User: The target is the KH type-2 domain of small ribosomal subunit protein uS3 from Dehalococcoides mccartyi.

Target sequence: LRKAISKKYVDAAISQVDIERQSNKVTVSVRTARPGIVIGRGGQRVDEMRHFLEDLIGKKVQLNIVEIS

Starting nanobody, numbered sequentially: QVQLQESGGGLVQPGGSLRLSCAASGFTFSKYAMSWVRQAPEKGLEWVSTINWDGTIIYYKDSVKGRFTVSRDNAKNTLYLQMNSLKPEDAAQYYCARNRRKGSGGPGGDIDLRGQGTQVTVSS

Structure prediction before any mutation:
């Protein structure tokens, strides 16, 4: 899972991905120094990331983006 | 009238917890991303967290991740901030804010409405 995110979003300066699994959802936290790249224009990239993860995992995904200063 | 009203602030010891609430009225709450921002004395406004319209994407400042949890209840038109493991540097006036609907909802996103705030004080 971490490899899939890193491979697909190599330009987003992702430093860490944390995954927390629950019975009916998965929480994915992505730490980045460049949240604008992860978010994309109008939030398009981050919405695509959430859908991509839901398709891959087969469960609802709570996506957290953590801005590192 | 369009309004945001914060509550739940108070005095707490370091390591303590508080839960802030923000009641929204006068607009369709479930169509907007929402933010928490804060202002400490002698400091500018600092972004803390943003949650998208249905709560599936949440943005946190690194310094609060793991200690603060943002949530929303669209049926009750309410935004929440659960603050755990509070530190003296968290002491501030906390504001509930509405992001512009077309914006990304990310850090420092466009805010077009802000409440009056609620004071959080952390002292031994």
């Amino acid at each position: 899972l971490r490899k899939a995110i890193s491979k697909k979003y190599v330009d987003a300066a992702i430093s860490q991905v944390d995954i927390e699994r629950q019975s009916n959802k998965v929480t994915v936290s992505v730490r980045t120094a460049r949240p604008g790249i992860v978010i994309g224009r109008g939030g398009q990239r981050v919405d695509e990331m959430r859908h991509f993860l839901e398709d891959l995992i087969g469960k609802k995904v709570q996506l957290n983006i953590v801005e590192i200063s | 009238q369009v309004q945001l009203q914060e509550s739940g602030g108070g005095l707490v010891q370091p390591g303590g917890s508080l839960r802030l609430s923000c009641a929204a009225s006068g607009f369709t709450f479930s169509k907007y991303a929402m933010s928490w921002v804060r202002q400490a004395p002698e400091k500018g406004l600092e972004w803390v967290s943003t949650i998208n319209w249905d709560g599936t994407i949440i943005y946190y400042k690194d310094s609060v991740k793991g200690r603060f949890t943002v949530s929303r209840d669209n049926a009750k038109n309410t935004l929440y901030l659960q603050m755990n493991s509070l530190k003296p540097e968290d002491a501030a006036q906390y504001y509930c804010a509405r992001n512009r609907r077309k914006g990304s909802g990310g850090p420092g996103g466009d805010i077009d409405l802000r409440g009056q705030g609620t004071q959080v004080t952390v002292s031994s």

Expert: All structures and binding effects here are inferred by computation, not measured.

User: What does Ile57Gln do in the binder's CDR2?

Expert: Computed binding goes down sharply. Ile57 rests against the target's helix residue Val46, whereas the glutamine candidate cannot be placed reliably. A polar amide probably suits that nonpolar contact poorly.

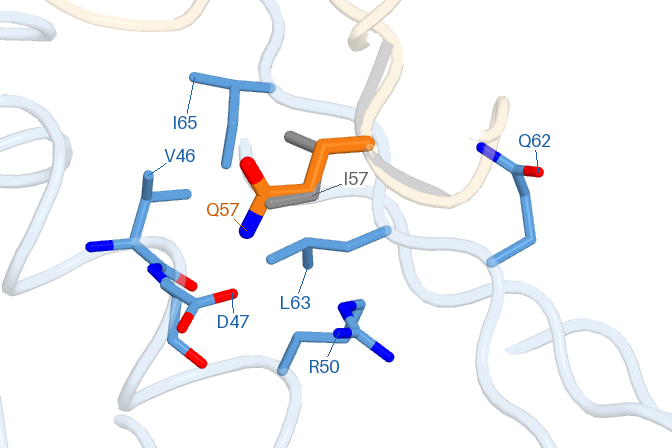
Ile57Gln overlaid on the earlier pose, with the old side chain gray, the new one orange, and target residues including Val46 and Leu63 blue. These views use one predicted model apiece and draw its polar contacts as dashes; a bond that most other predictions lack is treated as absent in the text.

User: And Ile58Tyr, next door?

Expert: It sends computed binding far down. Ile58 touches target Gln62, and its backbone hydrogen-bonds to target strand residues Leu63 and Ile65. Tyrosine yields no dependable pose, perhaps because its bulk disturbs this pairing.

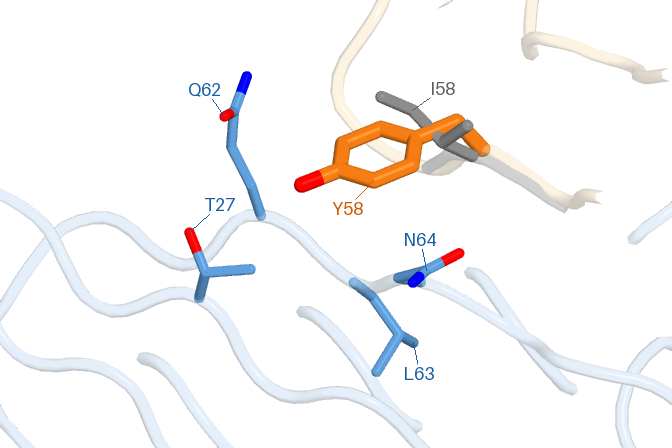
Ile58Tyr beside target Gln62, Leu63 and Asn64.

User: How does Ile57Asn fare?

Expert: Computed binding drops steeply, and the binder's placement becomes uncertain. Short, polar asparagine presumably cannot replace isoleucine against target Val46.

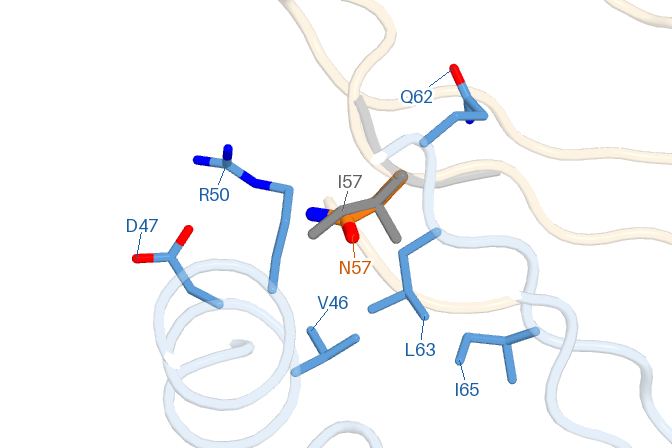
Ile57Asn overlaid on the earlier pose near target Val46 and Leu63.

User: What about Ile57Tyr?

Expert: Computed binding goes down a long way. No convincing complex emerges, and the ring may not fit where isoleucine meets target Val46.

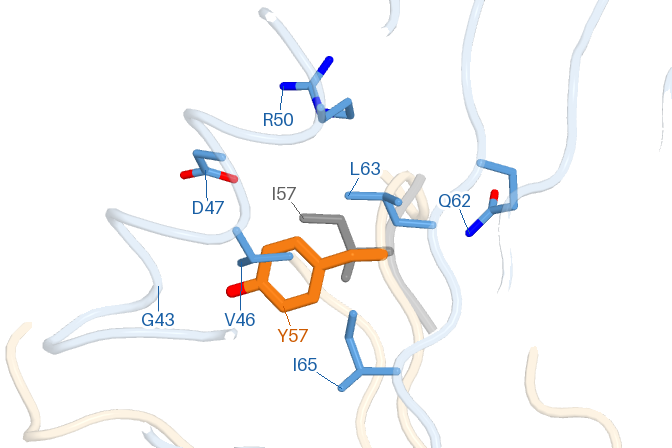
Ile57Tyr near target Gly43, Val46 and Asp47.

User: And Ile57Met?

Expert: There is a large fall in computed binding, with no settled pose. Methionine is nonpolar too, so the contact with target Val46 may depend on isoleucine's compact, branched shape.

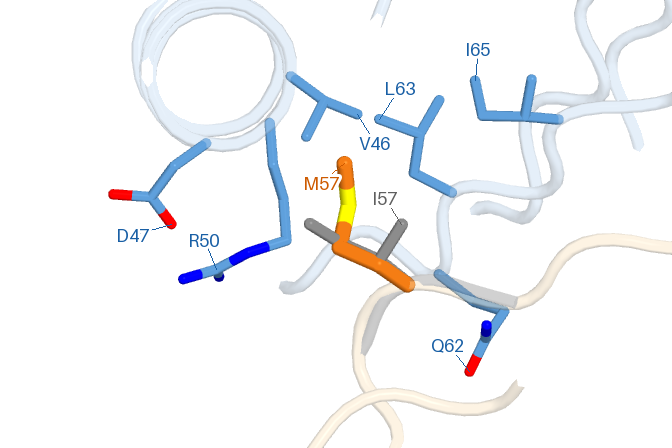
Ile57Met overlaid on the earlier pose near target Val46 and Arg50.

User: What happens with Ile57Leu and Ile58Val together?

Expert: Computed binding goes down heavily. The isoleucines meet target Val46 and Gln62, respectively, and even these conservative substitutions leave the pose unresolved. Neither can be blamed individually.

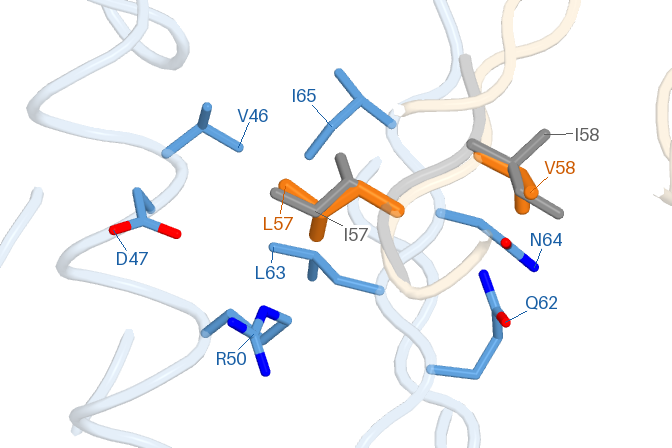
Ile57Leu and Ile58Val overlaid on the earlier pose near target Val46 and Gln62.

User: What does Thr56Asp do in CDR2?

Expert: Computed binding holds about level. Threonine's hydrogen bond to the target's helix residue Arg50 becomes a salt bridge, while packing there and backbone bonds to target Gln62 and Leu63 persist. The cost of desolvating the charge may offset its attraction. Thr56 stays.

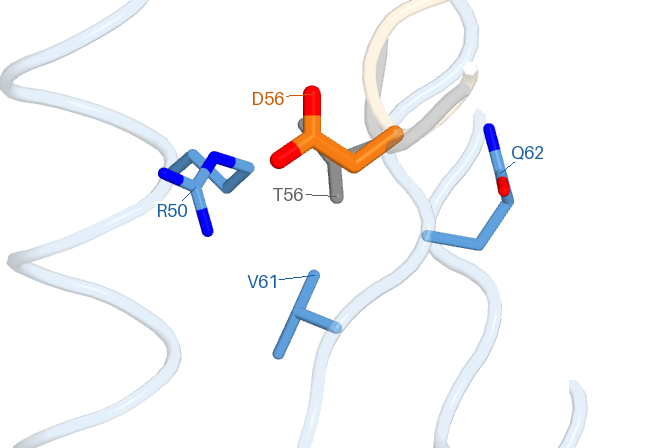
Thr56Asp beside target Arg50, Val61 and Gln62.

User: And Tyr59Asp, also in CDR2?

Expert: Computed binding goes far down. Tyr59 lies against target Ile39 and Ile65, while aspartate gives no trustworthy pose. A small, charged group probably suits this hydrophobic patch badly.

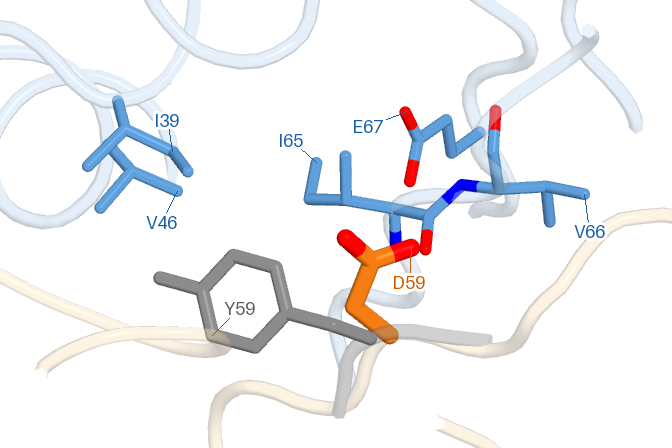
Tyr59Asp overlaid on the earlier pose near target Ile39 and Ile65.

User: How about Ile57Trp?

Expert: Computed binding goes down. The candidate has no reliable placement, possibly because the indole crowds the spot where isoleucine meets target Val46. The starting nanobody remains the best design so far.

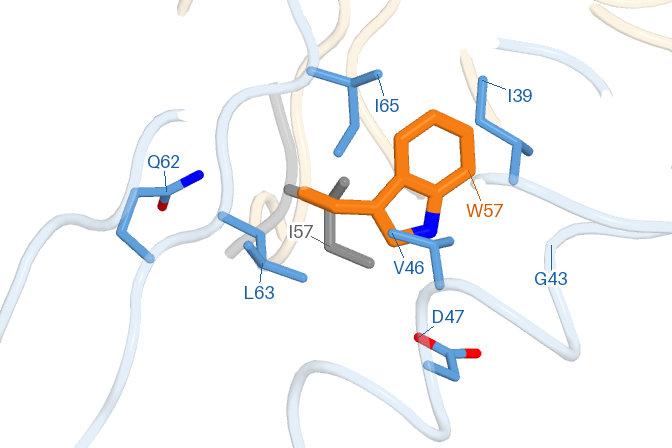
Ile57Trp near target Ile39, Val46 and Leu63.

User: What comes of Tyr59Phe?

Expert: Computed binding goes up, making this the best design so far. The ring keeps its contacts with target Ile39 and Ile65 and adds Val46, although binder Tyr60 loses contact with target Asn64. Shedding the hydroxyl probably suits these nonpolar surroundings.

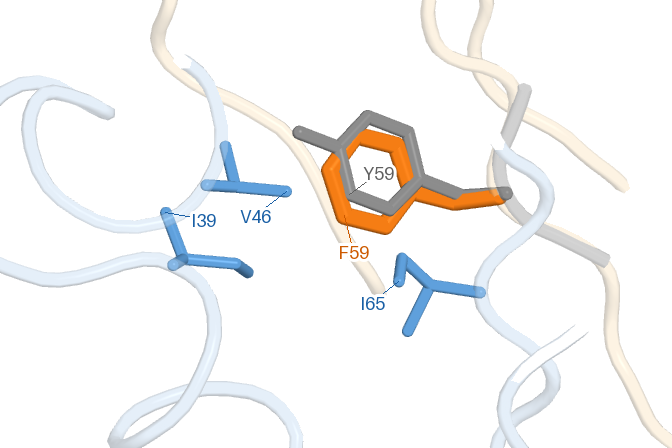
Tyr59Phe among target Ile39, Val46 and Ile65.

User: From that design, what does Phe59Thr do?

Expert: It brings computed binding down. Threonine still touches target Ile65 but loses Ile39 and Val46, apparently being too small to span the patch. Phe59 stays.

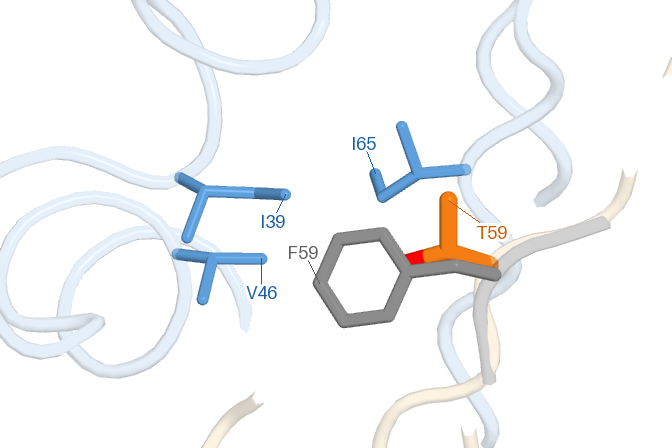
Phe59Thr with target Ile39, Val46 and Ile65.

User: And Ile58Trp with Phe59Ile?

Expert: Computed binding falls sharply, and no clear pose remains. Added bulk beside target Gln62, loss of the ring on the hydrophobic patch, or both could be responsible.

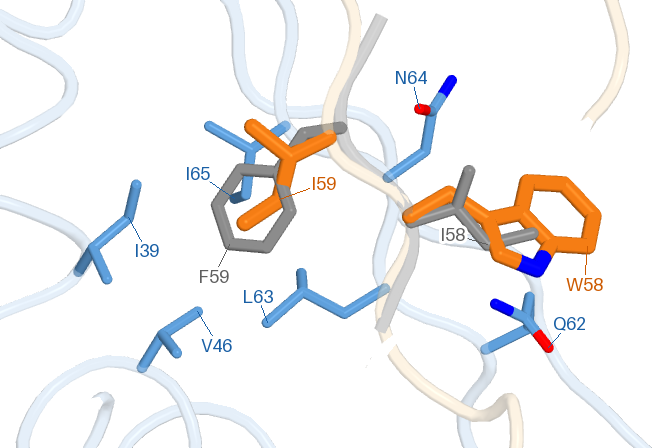
Ile58Trp and Phe59Ile near target Ile39, Gln62 and Ile65.

User: What does Ile57Trp do with Phe59 present?

Expert: Computed binding goes down steeply. In the best design so far, Ile57 nestles against target Val46, Arg50 and Leu63. Tryptophan again leaves the placement uncertain, consistent with limited room between helix and strand.

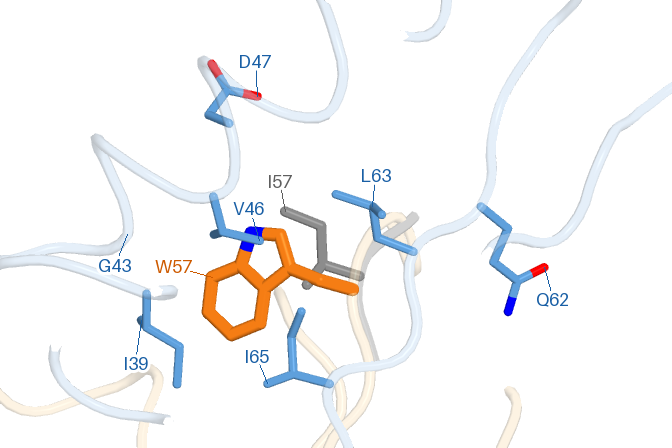
Ile57Trp with target Val46, Asp47 and Leu63.

User: And Ile58Trp alone?

Expert: Computed binding drops greatly, even with Phe59 retained. No credible pose emerges, so tryptophan, like tyrosine, may be too large beside target Gln62 to preserve the backbone pairing.

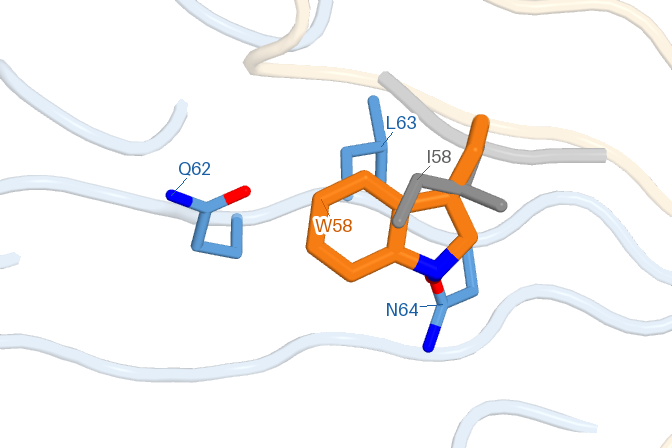
Ile58Trp beside target Gln62, Leu63 and Asn64.

User: What about Ile58His together with Ser104Ile in CDR3?

Expert: Computed binding goes up, and both substitutions carry forward. His58 keeps the packing and backbone pairing while adding a hydrogen bond to target Gln62. Ser104 only grazes target Gly42, whereas Ile104 sits against target Gly43 and Val46. Binder Tyr60 regains target Asn64, and binder Gly55 loses its backbone hydrogen bond to Gln62. The new polar bond, the added nonpolar packing or both may explain the gain.

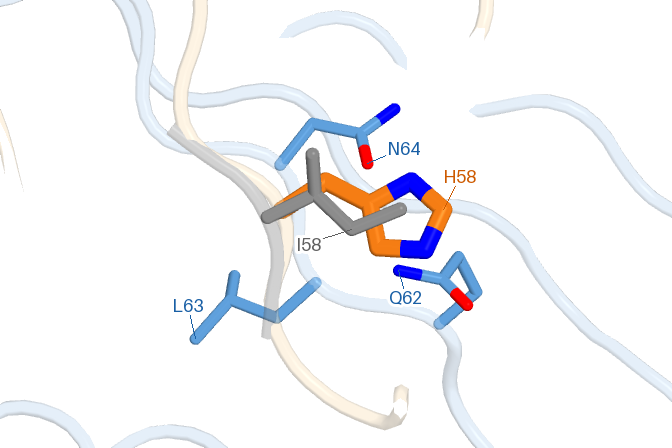
Ile58His beside target Gln62, Leu63 and Asn64.

User: How does Gly109Leu in CDR3 fare?

Expert: Computed binding rises, so Leu109 is kept. Neither residue touches the target consistently, and binder Thr56 loses its backbone hydrogen bond to target Gln62. The contacts do not explain this gain.

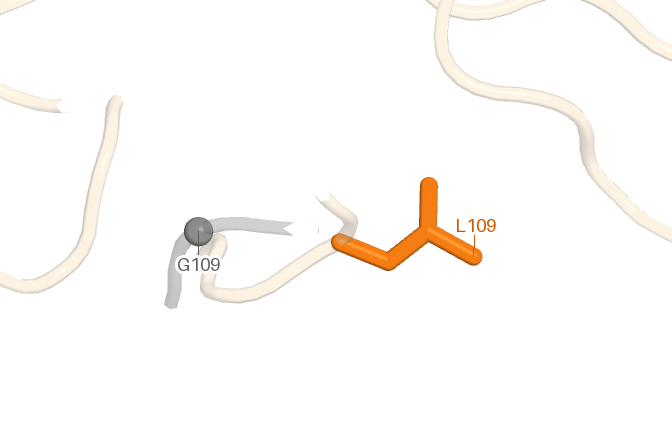
Gly109Leu with the old binder overlaid on the new pose and no target residue close enough to draw.

User: Which design is best overall?

Expert: The one combining Ile58His, Tyr59Phe, Ser104Ile and Gly109Leu: QVQLQESGGGLVQPGGSLRLSCAASGFTFSKYAMSWVRQAPEKGLEWVSTINWDGTIHFYKDSVKGRFTVSRDNAKNTLYLQMNSLKPEDAAQYYCARNRRKGIGGPGLDIDLRGQGTQVTVSS

Its computed binding is far above the starting nanobody's, and its interface is predicted with moderate confidence.

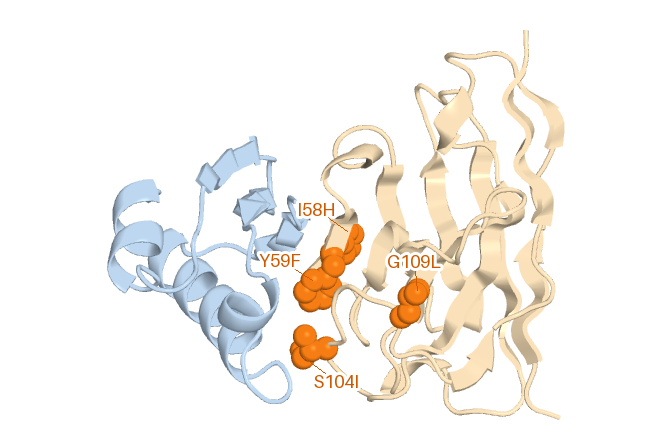
The final complex, with the target pale blue, the binder pale orange and the substituted side chains as orange spheres.

User: What does this target want from a binder?

Expert: The predictions favor backbone pairing of binder Thr56, His58, Tyr60 and Asp62 along target Leu63, Ile65 and Glu67. Binder Asp62 also forms a salt bridge with target Arg31, binder Lys65 meets target Asn64 and Val66, and binder Pro107 meets target Pro35 and Glu67, though no candidate tests these contacts.

Among side chains, they favor isoleucine at binder position 57 against target Val46, phenylalanine at 59 on target Ile39 and Ile65, and threonine or aspartate at 56 facing target Arg50. Binder His58 and Ile104 are favored as a pair, with histidine bonding to target Gln62 and isoleucine ending up against target Gly43 and Asp47. Leucine at 109 helps for unclear reasons.

They disfavor replacing Ile57, putting tyrosine or tryptophan at 58, and trading the ring at 59 for a small polar or charged side chain.